Side-chain swaps in a nanobody against a bacterial YchJ-like domain

The target was a bacterial YchJ-like middle NTF2-like domain-containing protein, possibly just one domain of it. The binding site combined a helix and the loop leading into it with a second loop region and nearby strands.

Target sequence: MRTASTAERLMRSRFSAFAVHDAAYLLRSWHPSTRPEEIDFDPRLRWTRLEILGTTDGTPFHTEGTVEFRAHYTVRGEEGSQHENSRFARVDGAWVYVDAME

Starting nanobody: EVQLQASGGGFVQPGGSLRLSCAASGATSGVIAMGWFRQAPGKEREFVSAITADRVKTHYYADSVKGRFTISRDNSKNTVYLQMNSLRAEDTATYYCAWRFLVSAYDEYDYWGQGTQVTVSS

Structure prediction before any mutation:
């Protein structure tokens, strides 16, 4: 599976997948050790914008990296956001999401 | 097969500027990223900067060079550049360029240029 050349690009693609409820893509791009069995989408939540706040490593020349972001959403017209600093790694040459650092 | 020619190093005073060039010859189809690394004597080689080969052209910099160095490329010349401004003594190193190629869906290979010396000293 070859979907993104950097950790940040993978994060952006996963944000889009969350927004359109593409569970198969999310599971394929999840590290095997942390991957959930299934993904439940909240039908009341709409992801609206992704703000990249910073990254470490995660370049085409790295095998690990982090992406810190703020993902914006609405729930019944009310705005909210989720802040996370996420770990990414390459598995068999492909970037995948690992987990949140916090 | 790809050959990389790095050039543009030299001696410069602190605060000065240099521009490094890395020209590729040979078949460049399949390149996914180009970057710069550096190595000072007795130290491990470290990442300096990278740029992706696609149309988005995402730029990456090590924290130690952010705001001072700029990576760019000229696809018509198969050349990547590193503009180094506000140089400091700690930037003294041999600078190497690397081009990463996608060989198959899961295999990548890096070609490395010969080093070009950058010396920042008063």

Residues are numbered sequentially along each chain, not by an antibody scheme. All structures and binding effects were computed rather than measured.

At the start, nanobody Ala33, Phe37, Ala50, Ala98 and Arg100 surrounded target Phe61, while CDR2 faced target Arg9. Each variant was built on, and compared with, the best design so far, called the template. Swapped residues are always the nanobody's.

1. The first variant had asparagine in place of Asp54, which formed a salt bridge with target Arg9, and phenylalanine in place of Tyr106, which lay against target Met1. It came out behind in the prediction and could not be placed reliably. Losing the charge pair may have mattered, but the swaps were not separated.

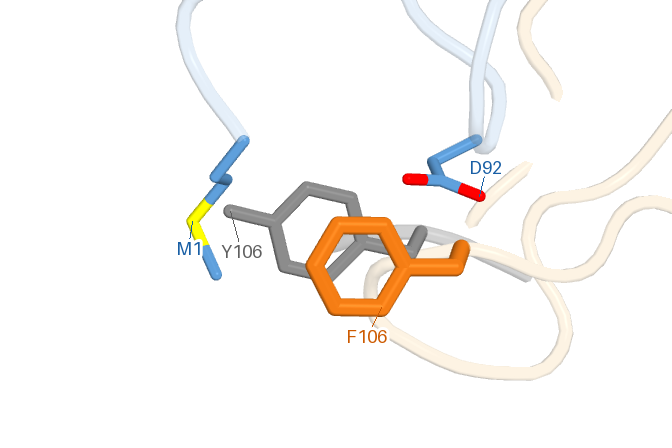
Phenylalanine in place of Tyr106 near target Met1 and Asp92, with the old side chain gray, the new one orange and target residues blue. Only one of the repeated predictions is pictured each time, with dashes for its possible hydrogen bonds; a bond that most other predictions lack is treated as absent in the text.

2. Tryptophan went in place of Leu102, a CDR3 residue with no lasting target contact. The prediction hardly moved, and the template stayed. The binding geometry was too uncertain to interpret.

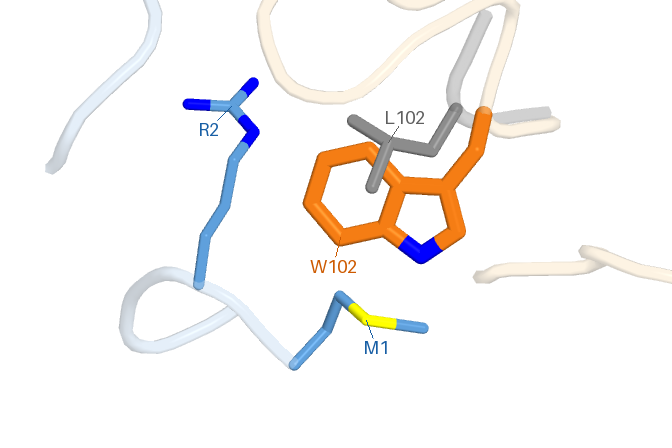
Tryptophan in place of Leu102, with target Met1 and Arg2.

3. Three swaps came together: glutamate in place of Val56, which grazed target Arg9; leucine in place of Thr58, which hydrogen-bonded to it; and serine in place of Tyr106, beside target Met1. The set was predicted to be advantageous and became the template. Glu56 formed a salt bridge with Arg9, Leu58 rested against that arginine, and nanobody Thr52 gained contact with target Pro60. Ser106 made no stable contact. Arginine offers both a charged tip and a hydrocarbon stem, which plausibly suited the acid and leucine, though no single swap can take the credit.

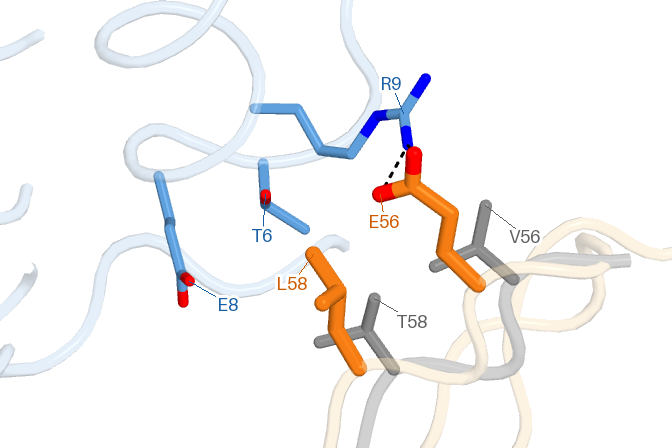
Leucine in place of Thr58 and glutamate in place of Val56, with target Thr6, Glu8 and Arg9.

4. Phenylalanine went in place of Ala98, which sat against target Phe61, and tryptophan in place of Asp110, which only brushed it. This variant came out far behind in the prediction, with no dependable pose. Two added rings probably crowded the space that Phe61 occupied.

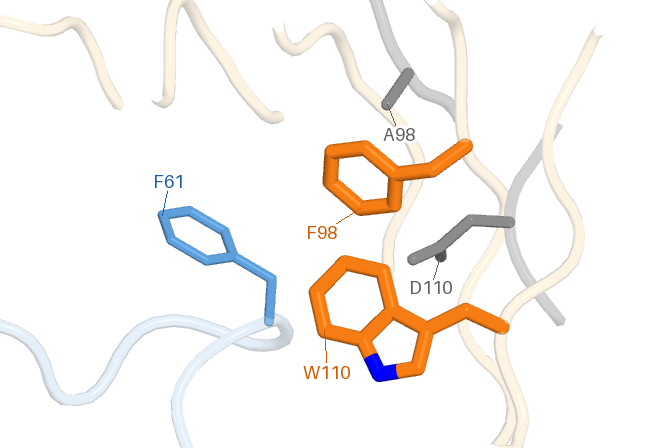
Phenylalanine in place of Ala98 and tryptophan in place of Asp110, with target Phe61.

5. Asparagine in place of Asp54 was tried alone, in a template where the aspartate only skimmed target Arg9. The swap was predicted to be harmless but was not kept. Asn54 lightly touched target Ser5. With Glu56 now pairing with Arg9, the charge at 54 may have been dispensable.

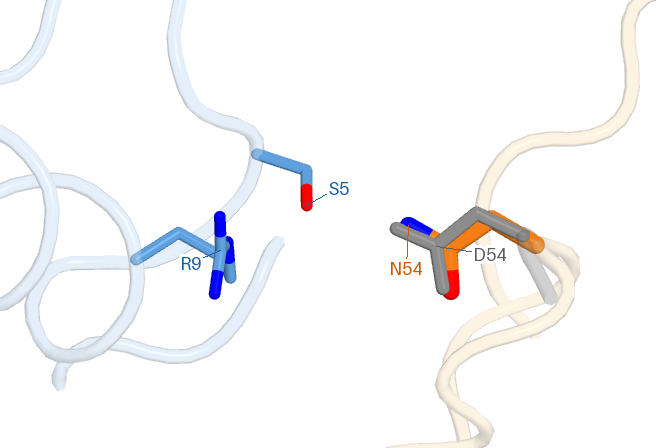
Asparagine in place of Asp54, with target Ser5 and Arg9.

6. The same asparagine in place of Asp54 was joined by methionine in place of both Gly35, at the fringe of target Phe61, and Ala98, directly against it. The combination was predicted to be very damaging, and no reliable pose emerged. Since Asn54 alone had been tolerated, one or both methionines probably overfilled the pocket.

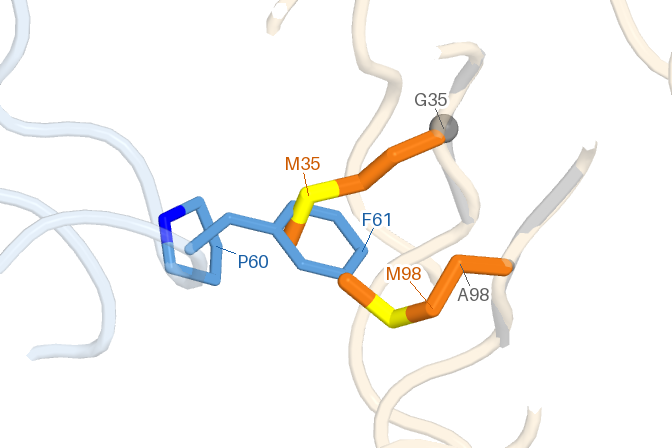
Methionine in place of Gly35 and Ala98, laid onto the template's pose, with target Pro60 and Phe61.

7. Asparagine went in place of Asp110, which made only glancing contact with target Phe61. Predicted to be helpful, this swap was carried forward. Asn110 settled against the ring, and nanobody Lys66 gained a hydrogen bond to the backbone of target Thr55. A neutral amide of similar size is likely easier than a carboxylate to bury beside an aromatic ring.

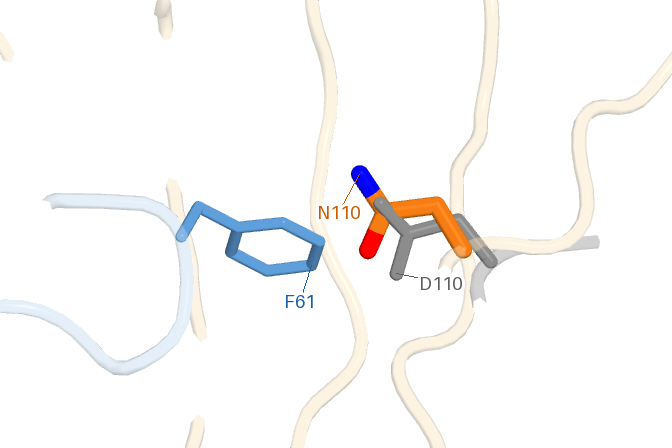
Asparagine in place of Asp110, with target Phe61.

8. Isoleucine was put in place of Ala50, another neighbor of target Phe61. The variant came out behind in the prediction. Ile50 reached target Thr59 as well as Phe61, and nanobody Ile32 met target Pro60, so the added contacts do not explain the loss. The branched side chain may have disturbed an already snug fit.

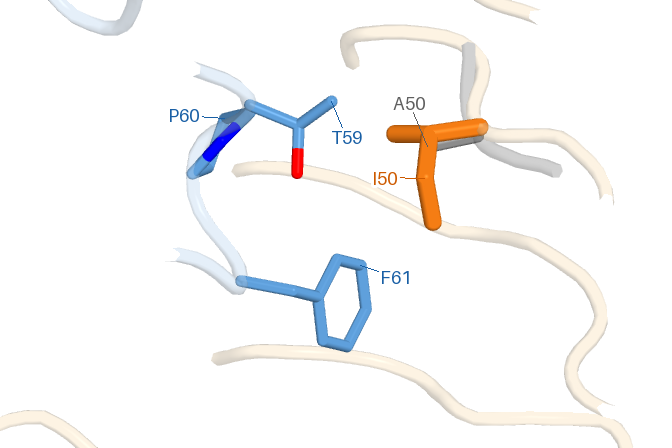
Isoleucine in place of Ala50, with target Thr59, Pro60 and Phe61.

9. Glycine went in place of Thr52, then loosely touching target Ser5, Thr6, Arg9 and Pro60, and leucine in place of Glu56, the salt-bridge partner of Arg9. The pair was predicted to be very harmful and left the pose unresolved. The lost charge, a more flexible CDR2, or both could have been responsible.

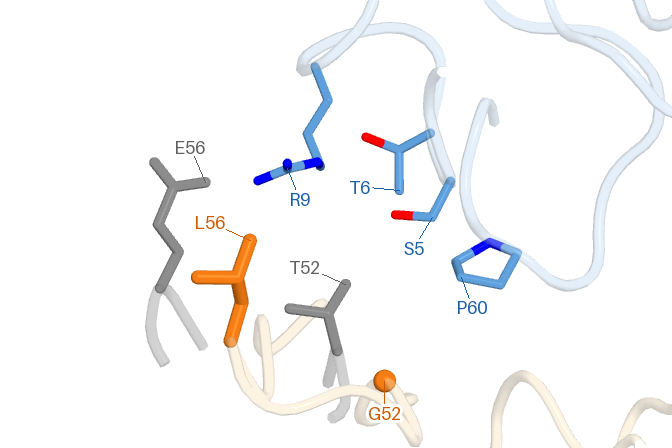
Glycine in place of Thr52 and leucine in place of Glu56, with target Ser5, Thr6, Arg9 and Pro60.

10. Phenylalanine was tried in place of Leu58, which leaned on target Arg9. It was predicted to be tolerated, without gain, so leucine stayed. The ring spread across target Glu8, Arg9 and Arg12, suggesting that this helix face had room for bulk but did not reward it.

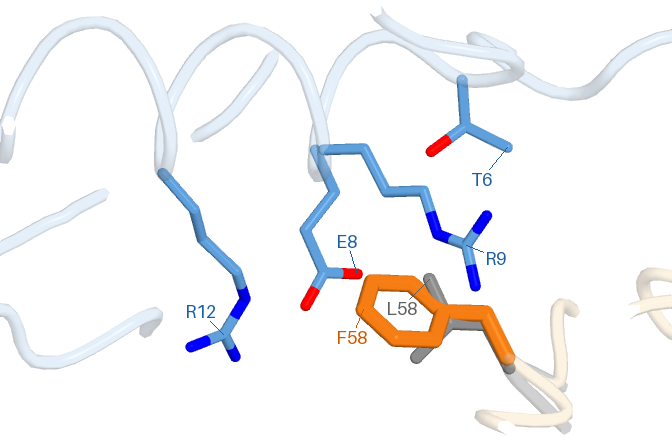
Phenylalanine in place of Leu58, with target Thr6, Glu8, Arg9 and Arg12.

11. Valine returned in place of Glu56, which paired with target Arg9, alongside threonine in place of Asn110, next to target Phe61. Together they were predicted to be harmful. Thr110 still contacted Phe61, but Val56 scarcely reached Arg9, and nanobody Lys66 lost its hydrogen bond. Nanobody Ile32 and Leu58 gained contacts with target Pro60 and Glu8, respectively. Removing the acid was a plausible cause, although threonine may have contributed.

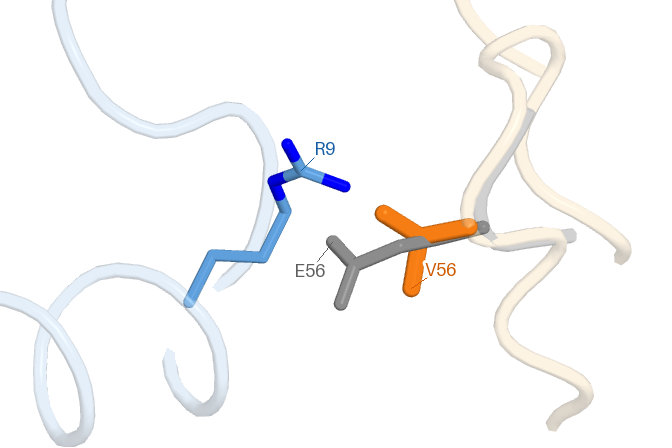
Valine in place of Glu56, with target Arg9.

12. Asparagine went in place of Gly30, which had no regular target contact, and proline in place of Lys57, which grazed target Arg9. This variant came out ahead in the prediction and became the template. Neither new side chain added contacts. Nanobody Glu56 traded its salt bridge for a hydrogen bond from its own backbone to Arg9, and the Lys66 bond disappeared, so neither interaction was essential. Proline may have stiffened CDR2 or relieved repulsion between lysine and arginine, but it was never tested alone.

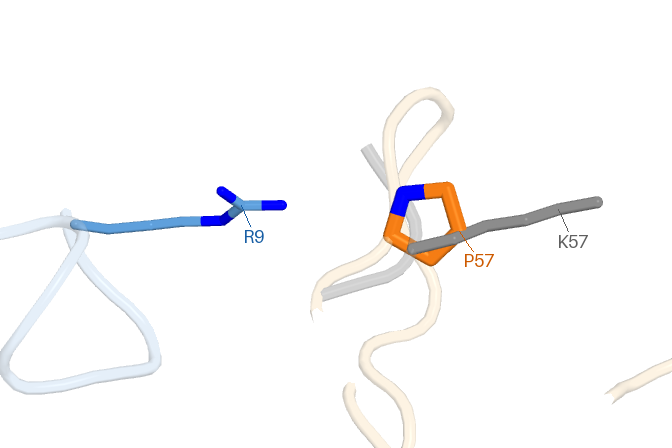
Proline in place of Lys57, with target Arg9.

13. Leucine in place of Phe101 accompanied tryptophan in place of Leu102; neither old residue consistently touched the target. The prediction was essentially level, and neither was kept. Trp102 lay against target Arg2 and nanobody Ile32 against target Pro60, while Leu101 stayed clear. These peripheral contacts apparently counted for little.

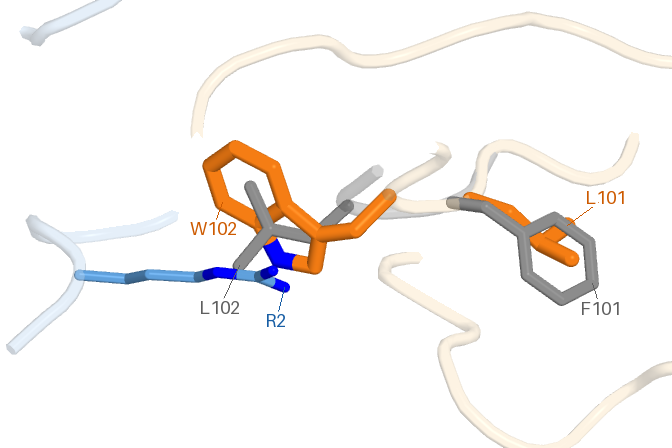
Tryptophan in place of Leu102 and leucine in place of Phe101, with target Arg2.

14. Glycine was put in place of Arg100, which covered target Pro60 and Phe61 and hydrogen-bonded to the Pro60 backbone, despite lying near the like-charged target Arg90. This single swap was predicted to be severely damaging. Gly100 retained only a faint touch on Phe61. The arginine's packing and hydrogen bond probably far outweighed any repulsion.

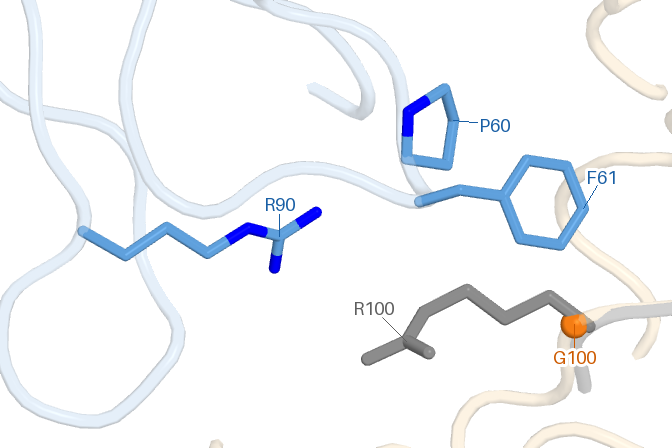
Glycine in place of Arg100, with target Pro60, Phe61 and Arg90.

15. Aspartate went in place of Ser29, with tryptophan again in place of Leu102, both at positions lacking stable target contact. The swaps were predicted to be harmless, and the template was unchanged. Asp29 stayed clear, Trp102 brushed target Thr3, and nanobody Ile32 again met target Pro60. The tryptophan seemed to have no fixed partner.

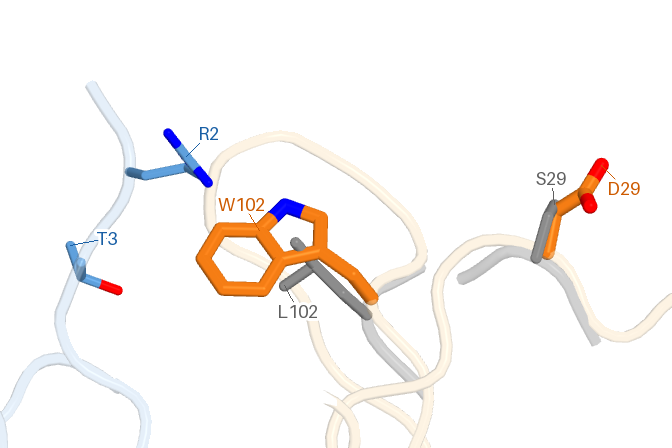
Tryptophan in place of Leu102 and aspartate in place of Ser29, with target Arg2 and Thr3.

16. Glutamine went in place of Leu58, which lay across target Glu8 and Arg9, and leucine in place of Asn110, against target Phe61. The variant fell far behind in the prediction. Gln58 hydrogen-bonded to target Thr6 and Arg9, and Leu110 kept contact with Phe61, but nanobody Arg100 no longer packed against target Pro60. Leu110 may have displaced that arginine, or position 58 may have preferred a nonpolar group.

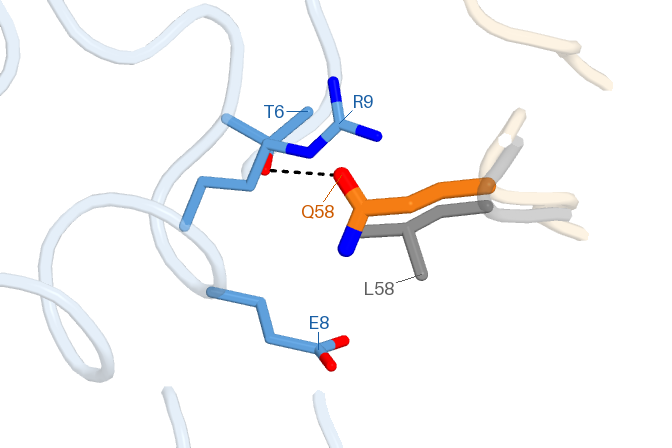
Glutamine in place of Leu58, with target Thr6, Glu8 and Arg9.

17. Tyrosine was tried in place of Glu108, the salt-bridge partner of target Arg90. The prediction marked it as harmful. Tyr108 only skimmed target Thr3 and Gly93, although nanobody Tyr60 gained contact with target Pro60. The lost charge pair was the likely cause; it may also have offset the repulsion between Arg90 and nanobody Arg100.

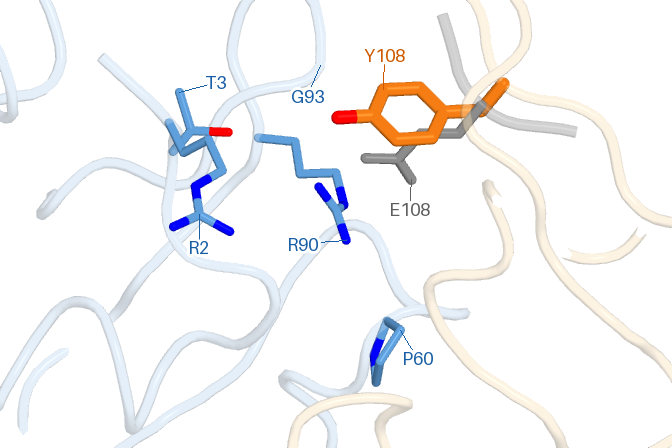
Tyrosine in place of Glu108, with target Arg2, Thr3, Pro60, Arg90 and Gly93.

18. Glycine went in place of Ser104, which had no persistent target contact. It was predicted to be tolerated and was not adopted. Gly104 also stayed clear, suggesting that this position mattered little, and nanobody Ile32 once more touched target Pro60.

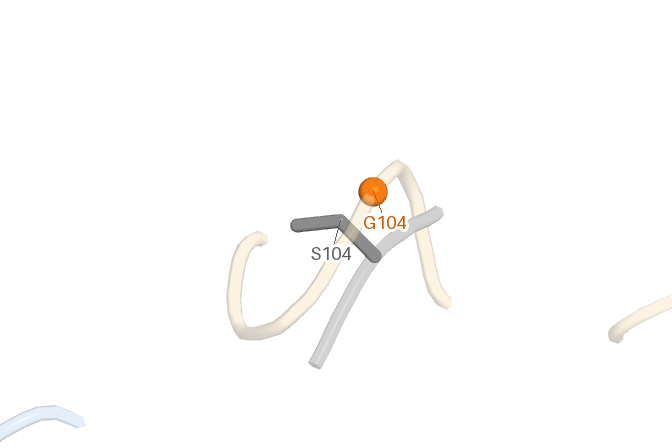
Glycine in place of Ser104, with no target residue close enough to draw.

The best design was variant 12, carrying Asn30, Glu56, Pro57, Leu58, Ser106 and Asn110. It came out far ahead of the start in the prediction, with a moderately confident interface.

Final nanobody: EVQLQASGGGFVQPGGSLRLSCAASGATSNVIAMGWFRQAPGKEREFVSAITADREPLHYYADSVKGRFTISRDNSKNTVYLQMNSLRAEDTATYYCAWRFLVSASDEYNYWGQGTQVTVSS

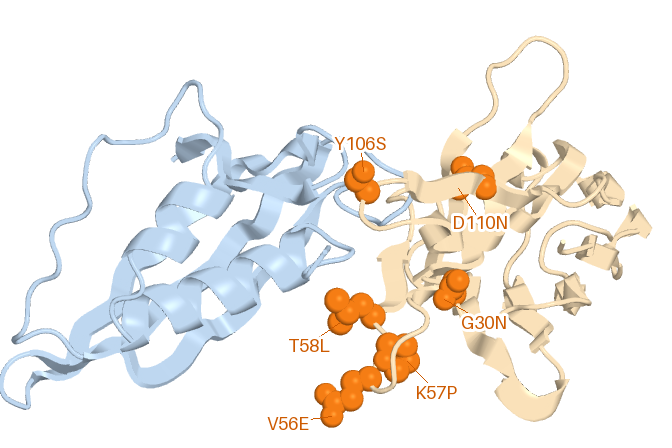
The final complex, with the target pale blue, the nanobody pale orange and side chains that differ from the start as orange spheres.

The predictions favored a binder that cradled target Pro60 and Phe61. That meant small side chains at nanobody positions 35, 50 and 98, alongside Ala33 and Phe37, with arginine at 100 and neutral asparagine at 110. Nanobody Phe47 and Tyr60 flanked this pocket, contacting target Thr59 and, respectively, His62 and Thr6.

At target Arg9, the predictions favored an acidic CDR2 with leucine or phenylalanine at 58. In the final model, nanobody Asp54 supplied the salt bridge and Glu56 a backbone hydrogen bond, next to Pro57. Target Arg90 was best met by glutamate at 108. The changes to avoid, by these predictions, were crowding the Phe61 pocket, stripping Arg100 and removing the acid at 108 or, less certainly, at 56. Extra contacts alone, especially from position 102, brought no predicted gain.